# A nanobody against a Fervidobacterium ferredoxin-domain protein

A phenylalanine sits in a loop of this target, just ahead of a pair of glutamates, offering an aromatic surface beside a patch of negative charge. The target is a (2Fe-2S) ferredoxin domain-containing protein from Fervidobacterium, and the binder is a nanobody. All structures and binding effects here are computational predictions, with no experimental measurements behind them.

Target sequence: MVEIHVCVVGCCKENGGLNIRDEFLRLAKQMGFQEEVKIVEAECLGTCKYRPSVMVTDGEKKYYYGMMNTDVVKDILKYHLGLIKDTKTFENNLVKVETDK

Starting nanobody: QVQLQESGGGLVQAGGSLRLSCKASGIISGIMYMTWYRQAPGKERELVALITSRGTATTVDSVKGRFTISRDNVQNTVYLEMNNLKPEDTAVYYCNAFDYRRREHYWGQGTQVTVSS

The predicted pose of the binder on its target:
């Protein structure tokens, strides 16, 4: 299960967080992965510098993306579903990767 | 971990049909989806059809209505039924399985499909 945590509160809400959430939902359904992808609305953790922000749990890793727009949502989703390996379209949106212990 | 064995390729005249099979064996409990890809000479490998372990099937627009992907969970086999074949469908067809728990793709050896005009 790929979990996608979309910040939709505070400054993220004012900067398109709900549109990012909706685009993830639409694409997961369109691609036929509704049951493999879980979209979770997240509280803002003081990351307004990187708004709108998203965190993806992918195995033991957490991928943090910022300055999100709908143009990069499809490739981020495809990458985490293992459908592409190329990160060029969204590499500048990647803020950090954390490994869970 | 996962072994894939394709079968069912061959030579067929345009307008004809073939059914490809891909049997999965080994440690298959982590497979999220299985995919058929194809690669024509001089071209990049391209996705053709995908089926999730829960049975959701997806095909690309270029083969929609002509190709159908399905699965048999008892035999752990995925099928690609190819109808109304065209010369441009000529390619090596590869089966792929994605294991989400391991974050790994496994590939079959490929099976040649040749469509003569």
């Amino acid at each position: 299960m790929v979990e996608i945590h979309v910040c939709v509160v505070g400054c993220c809400k004012e900067n398109g967080g709900l549109n990012i959430r909706d685009e993830f939902l639409r694409l997961a359904k369109q691609m036929g992965f509704q049951e493999e992808v879980k979209i979770v609305e997240a509280e803002c953790l003081g990351t307004c510098k990187y708004r709108p922000s998203v965190m993806v749990t992918d195995g033991e890793k957490k991928y943090y993306y910022g300055m999100m727009n709908t143009d990069v949502v499809k490739d981020i989703l495809k990458y985490h579903l293992g459908l592409i390996k190329d990160t060029k379209t969204f590499e500048n949106n990647l803020v950090k990767v954390e490994t869970d212990k | 971990q996962v072994q894939l064995q394709e079968s069912g390729g061959g030579l067929v005249q345009a307008g004809g049909s073939l059914r490809l099979s891909c049997k999965a064996s080994g440690i298959i409990s982590g497979i999220m989806y299985m995919t058929w890809y194809r690669q024509a000479p001089g071209k990049e490998r391209e996705l053709v059809a995908l089926i999730t372990s829960r049975g959701t099937a997806t095909t690309v627009d270029s083969v929609k209505g002509r190709f159908t992907i399905s699965r048999d969970n008892v035999q752990n086999t995925v099928y690609l039924e190819m109808n109304n074949l065209k010369p441009e469908d000529t390619a090596v067809y590869y089966c792929n399985a994605f294991d989400y728990r391991r974050r790994e793709h496994y590939w079959g050896q490929g099976t040649q499909v040749t469509v003569s005009s």

Numbering runs sequentially along each chain, without an antibody scheme. Edits are always to the binder, and each round builds on the running best, initially the starting nanobody.

## Round 1: Tyr33His

The binder's Tyr33, in CDR1, rests against target Phe33 and Leu83 and hydrogen bonds to the backbone of Leu81 and Gly82. With histidine here, predicted affinity falls. The new ring keeps target Phe33 and the Leu81 bond but loses Gly82 and Leu83, probably because it is shorter.

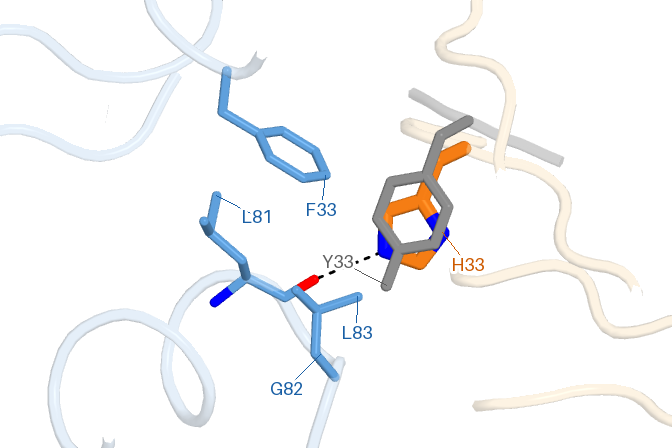
Tyr33His beside target Phe33, Leu81, Gly82 and Leu83, with the old side chain gray, the new one orange and the target blue. Only one of the repeated predictions is pictured each time, with dashes for its possible hydrogen bonds; the text goes by what most predictions agree on, which may be fewer bonds.

## Round 2: Tyr100Arg

In CDR3, Tyr100 lies against target Met1 and Val2 and hydrogen bonds to the Met1 backbone. Arginine leaves predicted binding about the same, so the tyrosine stays. Arg100 keeps Val2 and forms a salt bridge with target Asp58, while the Met1 contacts and binder Arg103's bond to the target's His80 backbone disappear. Gains and losses seem to cancel.

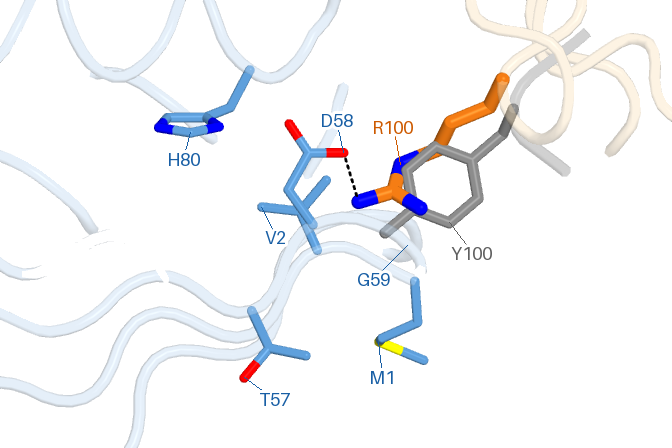
Tyr100Arg near target Met1, Val2, Asp58 and His80.

## Round 3: Met32Leu and Tyr33His

Binder Met32, which touches target Glu36, becomes leucine, while Tyr33, spanning target Phe33 and Leu81 to Leu83, again becomes histidine. The pair is predicted to bind worse.

Leu32 adds target Phe33 and Leu81, and binder Thr52 and Arg54 gain bonds to Glu36. However, His33 misses the Gly82 bond and binder Arg103 loses its His80 bond. Round 1 makes histidine the likelier liability.

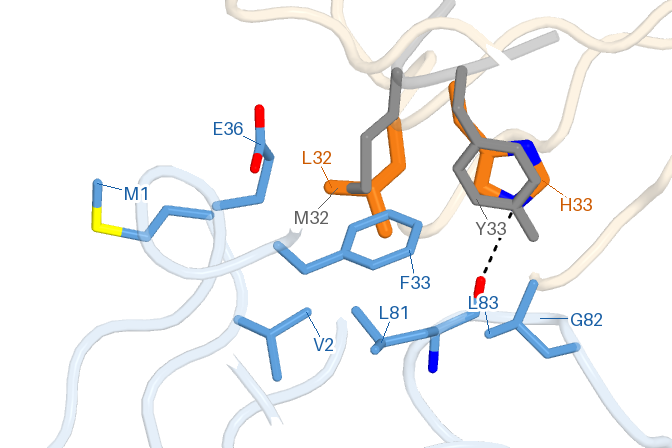
Met32Leu and Tyr33His with target Phe33, Glu36, Leu81, Gly82 and Leu83.

## Round 4: Met32Leu and Arg54Gly

Met32, beside target Glu36, again becomes leucine. In CDR2, glycine replaces Arg54, which forms a salt bridge with target Glu35. Predicted affinity rises, and this becomes the running best.

Leu32 still touches Glu36, which now hydrogen bonds to the binder's Gly54 backbone, Thr52 and Ser53. Binder Arg103 leaves target Asp58 and His80 for Tyr79. Glycine may let CDR2 settle around the Glu36 carboxylate, repaying the lost salt bridge, though neither edit is tested alone.

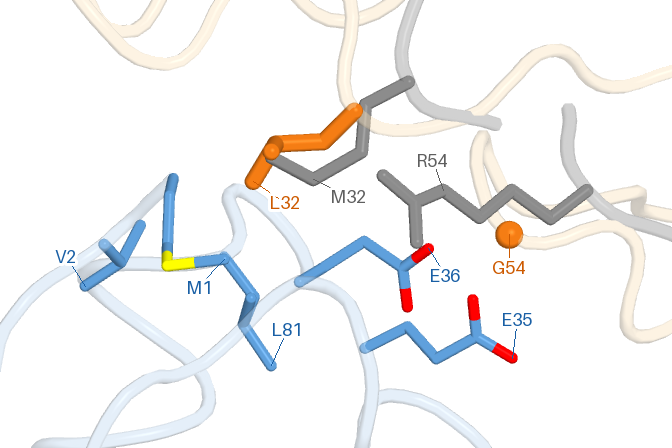
Met32Leu and Arg54Gly near target Glu35, Glu36 and Leu81.

## Round 5: Tyr100Met

Tyr100 now touches target Asp58 as well as Met1 and Val2, and retains its bond to the Met1 backbone. With methionine, predicted binding is weaker.

Met100 keeps those neighbors but loses the hydrogen bond, and binder Arg103 regains its Asp58 salt bridge. Position 100 may need a polar interaction of its own, which tyrosine and arginine both supply.

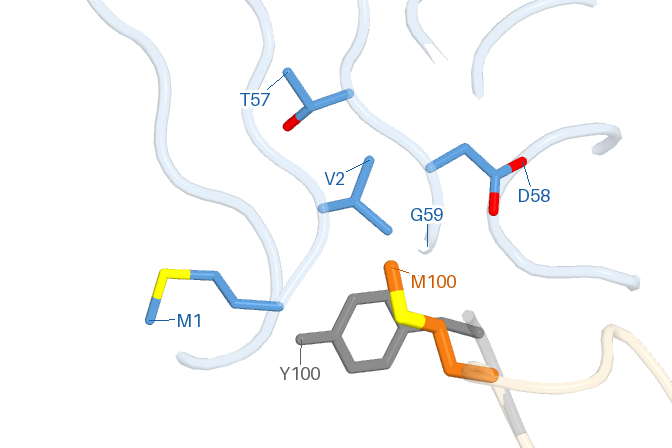
Tyr100Met beside target Met1, Val2 and Asp58.

## Round 6: Thr52Lys

The binder's Thr52 sits against target Phe33 and Glu36, hydrogen bonding to the latter. The lysine variant is predicted to bind worse.

Lys52 reaches the backbone of target Met31 and Gly32 but makes no salt bridge with Glu36. The Glu36 bonds from binder positions 52 and 53 vanish, as does Thr56's contact with target Gly32. Lysine probably overshoots a partner that a short hydroxyl side chain meets well.

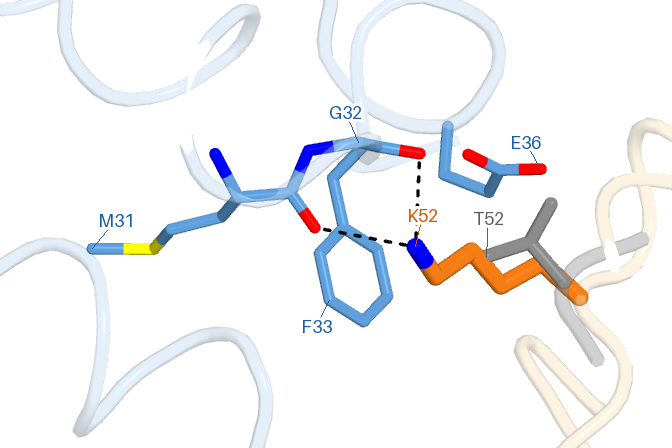
Thr52Lys with target Met31, Gly32, Phe33 and Glu36.

## Round 7: Phe98Gln

Phe98, in CDR3, covers target Leu81 and Gly82 at the end of a helix. Predicted affinity falls sharply with glutamine. No reliable binding arrangement emerges, so there are no new contacts to read. A flexible, polar side chain is plausibly a poor substitute for the flat ring.

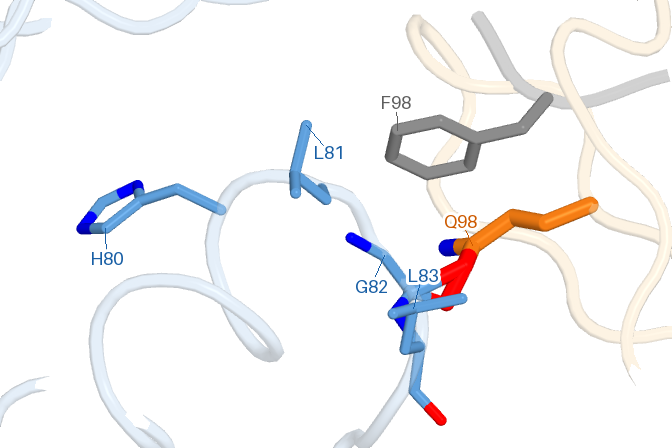
Phe98Gln near target His80, Leu81, Gly82 and Leu83.

## Round 8: Gly54Asp

Gly54 hydrogen bonds to target Glu36 through its backbone. With aspartate, predicted binding is far weaker, and the complex cannot be modelled with confidence. Repulsion from target Glu35 and Glu36 is a likely cause, though any side chain might also strain this loop.

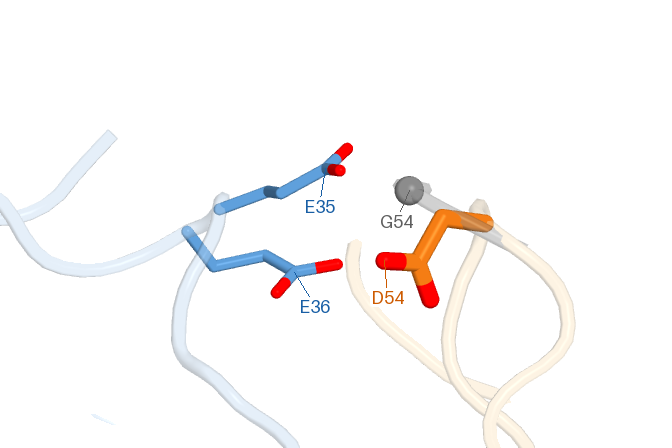
Gly54Asp beside target Glu35 and Glu36.

## Round 9: Tyr33Trp and Tyr100Val

Tryptophan replaces binder Tyr33, which spans target Phe33 and Leu81 to Leu83. Valine replaces Tyr100, which meets target Met1, Val2 and Asp58. This variant is predicted to bind much worse.

Trp33 keeps target Phe33 and the Leu81 bond and adds packing with Glu36 and Leu81, but loses Gly82 and Leu83. Val100 touches only Asp58, presumably too short to reach the target's N-terminus. Either edit could contribute.

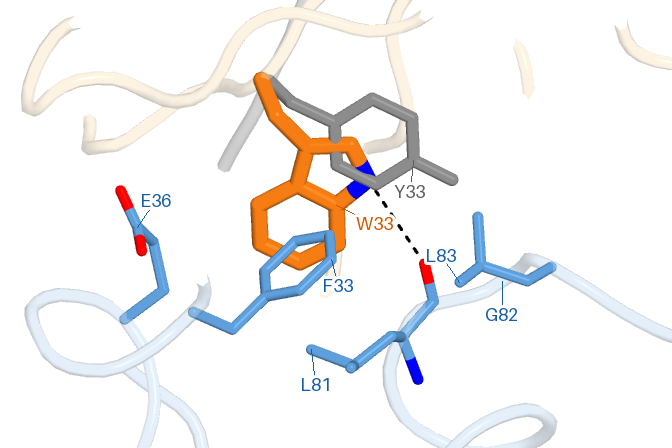
Tyr33Trp with target Phe33, Glu36, Leu81, Gly82 and Leu83.

## Round 10: Thr52His and Gly54Tyr

Both binder residues hydrogen bond to target Glu36, and Thr52 also touches target Phe33. With rings at both positions, predicted affinity drops steeply. The nanobody has no dependable placement. Crowding around Glu36 is a reasonable guess, but the two effects cannot be separated.

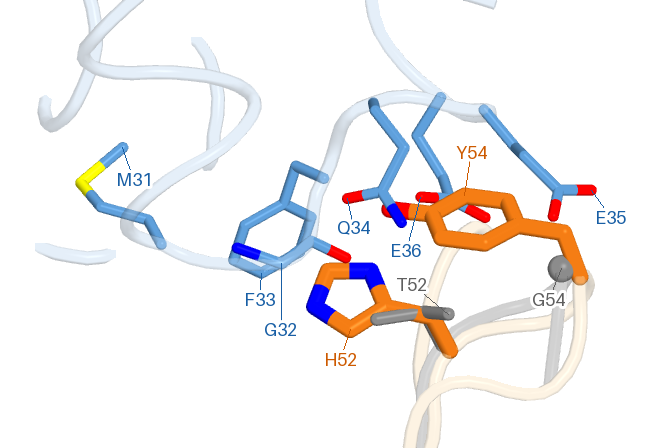
Thr52His and Gly54Tyr laid onto the earlier design's pose, near target Gly32, Phe33, Glu35 and Glu36.

## Round 11: Gly30Ser

The binder's Gly30, in CDR1, makes no consistent contact with the target. Predicted binding is stronger with serine, and the edit joins the running best. Ser30 has no lasting contact either, so contacts do not explain the gain. Serine allows fewer backbone conformations than glycine and might steady the loop.

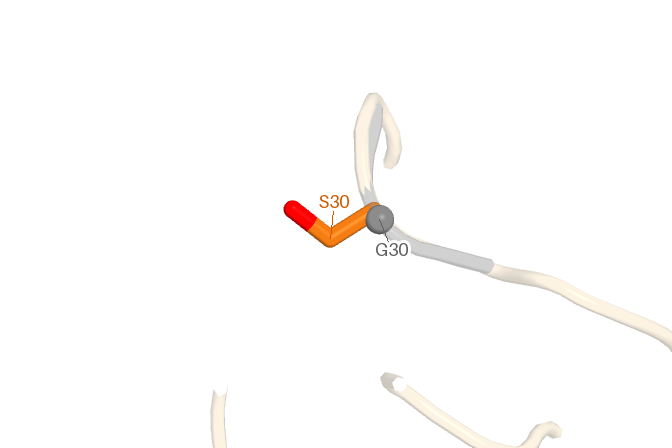
Gly30Ser, with no target residue close enough to be drawn.

## Round 12: Phe98Tyr and Arg103Leu

Phe98, over target Leu81 and Gly82, gains a hydroxyl. Leucine replaces Arg103, which by now lies against target Tyr79 and hydrogen bonds to its side chain and backbone. The design is predicted to bind better, and both edits are carried forward.

Tyr98 keeps the ring's contacts, adds target His80, and hydrogen bonds to the backbone of His80 and Gly82. Leu103 stays against Tyr79 without the polar bonds. Binder Arg101 gains a salt bridge with target Glu60, while Ser53 loses its Glu36 bond. Tyrosine seems suited to the backbone groups at a helix end, and leucine to an aromatic neighbor, but the credit cannot be divided.

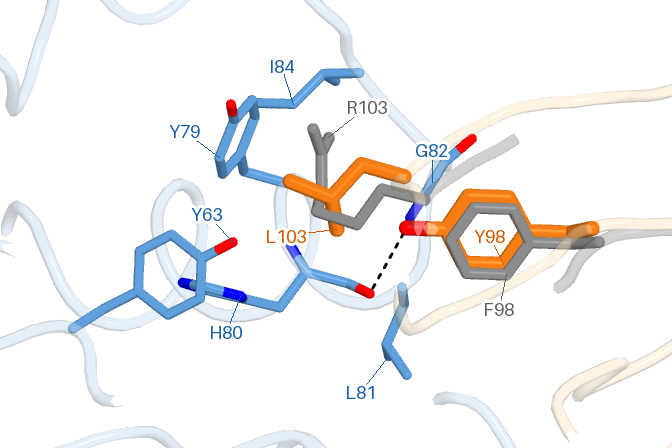
Phe98Tyr and Arg103Leu with target Tyr79, His80, Leu81 and Gly82.

## Round 13: Leu32Met and His105Tyr

Leu32, against target Glu36, reverts to methionine. Tyrosine replaces His105, a CDR3 residue hydrogen bonded to the target's Gly82 backbone. Predicted binding is much weaker, and no trustworthy complex emerges. The starting nanobody accommodates Met32, so suspicion leans toward the larger ring at 105, although that edit is not isolated.

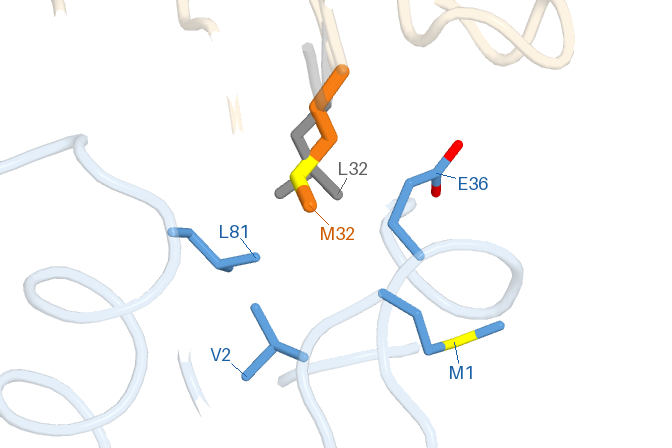
Leu32Met near target Met1, Val2, Glu36 and Leu81.

## Round 14: Leu32Tyr and Thr56Asn

Leu32, beside target Glu36, becomes tyrosine, and Thr56, which only grazes target Gly32, Gln34 and Glu35, becomes asparagine. A large fall in predicted affinity follows. The binding geometry is left unresolved. Tyrosine may be too bulky at 32, but asparagine could share the responsibility.

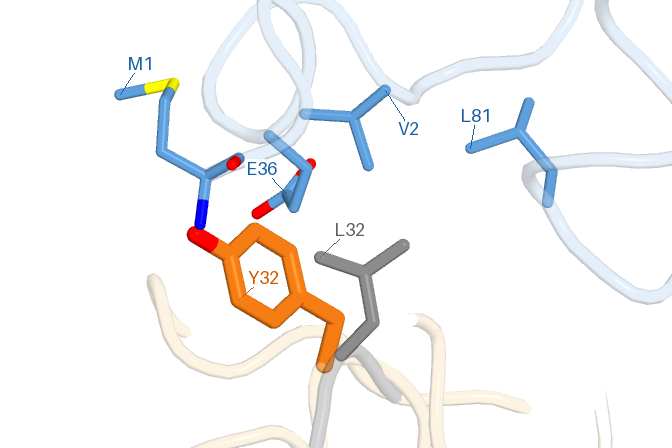
Leu32Tyr laid onto the earlier design's pose, near target Met1, Val2, Glu36 and Leu81.

## Round 15: Tyr33Thr and Leu103Thr

Threonine replaces both binder Tyr33, now touching target Phe33 and bonded to the Leu81 backbone, and Leu103, which leans on target Tyr79. The result is predicted to bind far worse. Its position on the target is uncertain. Shortening both side chains probably removes too much surface from these aromatic partners.

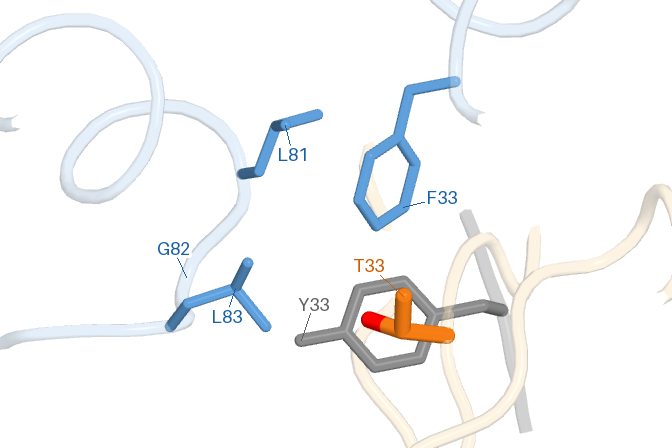
Tyr33Thr beside target Phe33, Leu81, Gly82 and Leu83.

## Round 16: Ser53Arg and Thr56Asp

Ser53, now only brushing target Glu36, becomes arginine. Thr56, in light contact with target Gly32, Gln34 and Glu35, becomes aspartate. Predicted affinity falls a long way, with no convincing model of the complex. Aspartate may be repelled by Glu35, or arginine may crowd the loop despite its complementary charge.

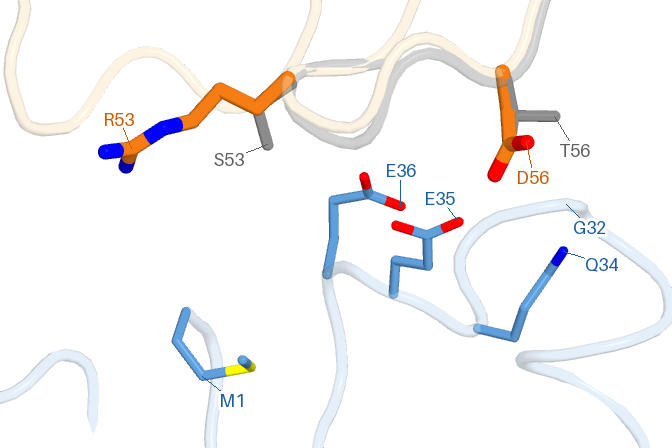
Ser53Arg and Thr56Asp laid onto the earlier design's pose, near target Gly32, Gln34, Glu35 and Glu36.

## The best design

The best design overall comes from round 12 and carries Gly30Ser, Met32Leu, Arg54Gly, Phe98Tyr and Arg103Leu. It is predicted to bind far better than the starting nanobody, and its interface is modelled with confidence.

Final nanobody: QVQLQESGGGLVQAGGSLRLSCKASGIISSILYMTWYRQAPGKERELVALITSGGTATTVDSVKGRFTISRDNVQNTVYLEMNNLKPEDTAVYYCNAYDYRRLEHYWGQGTQVTVSS

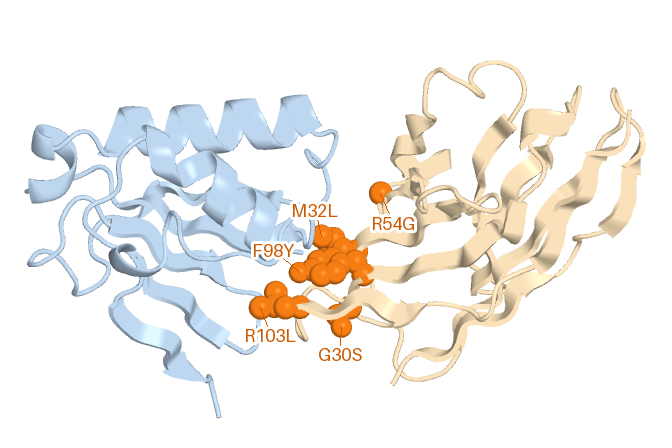
The whole final complex, with the target pale blue, the binder pale orange and the side chains that differ from the start as orange spheres.

## What this target wants from a binder

Along the target's Tyr79 to Gly82, the predictions favor rings that can both pack and hydrogen bond to backbone. The binder's Tyr98 does this, supported by His105 at Gly82 and Leu103 against Tyr79. Binder Tyr33 links this region to target Phe33, and every variant replacing it is predicted to bind worse.

Around target Glu36, the predictions favor compact binder residues: Thr52 for its hydroxyl and Gly54 for its accessible backbone, with Leu32 alongside. At the target's N-terminus, binder position 100 does best with a long side chain capable of polar bonds, tyrosine or about equally arginine. Nearby, binder Arg101 meets target Asp58 and Glu60. Ser30 is favored without any steady contact.

The predictions argue against lysine at binder position 52, aspartate at 54, glutamine at 98 and methionine at 100. Paired edits also suggest caution with bulk or negative charge in CDR2, and with larger rings at 32 and 105. Charge matching alone is a poor guide here: the favored design gives up the Glu35 salt bridge and holds Glu36 with neutral hydrogen bond donors.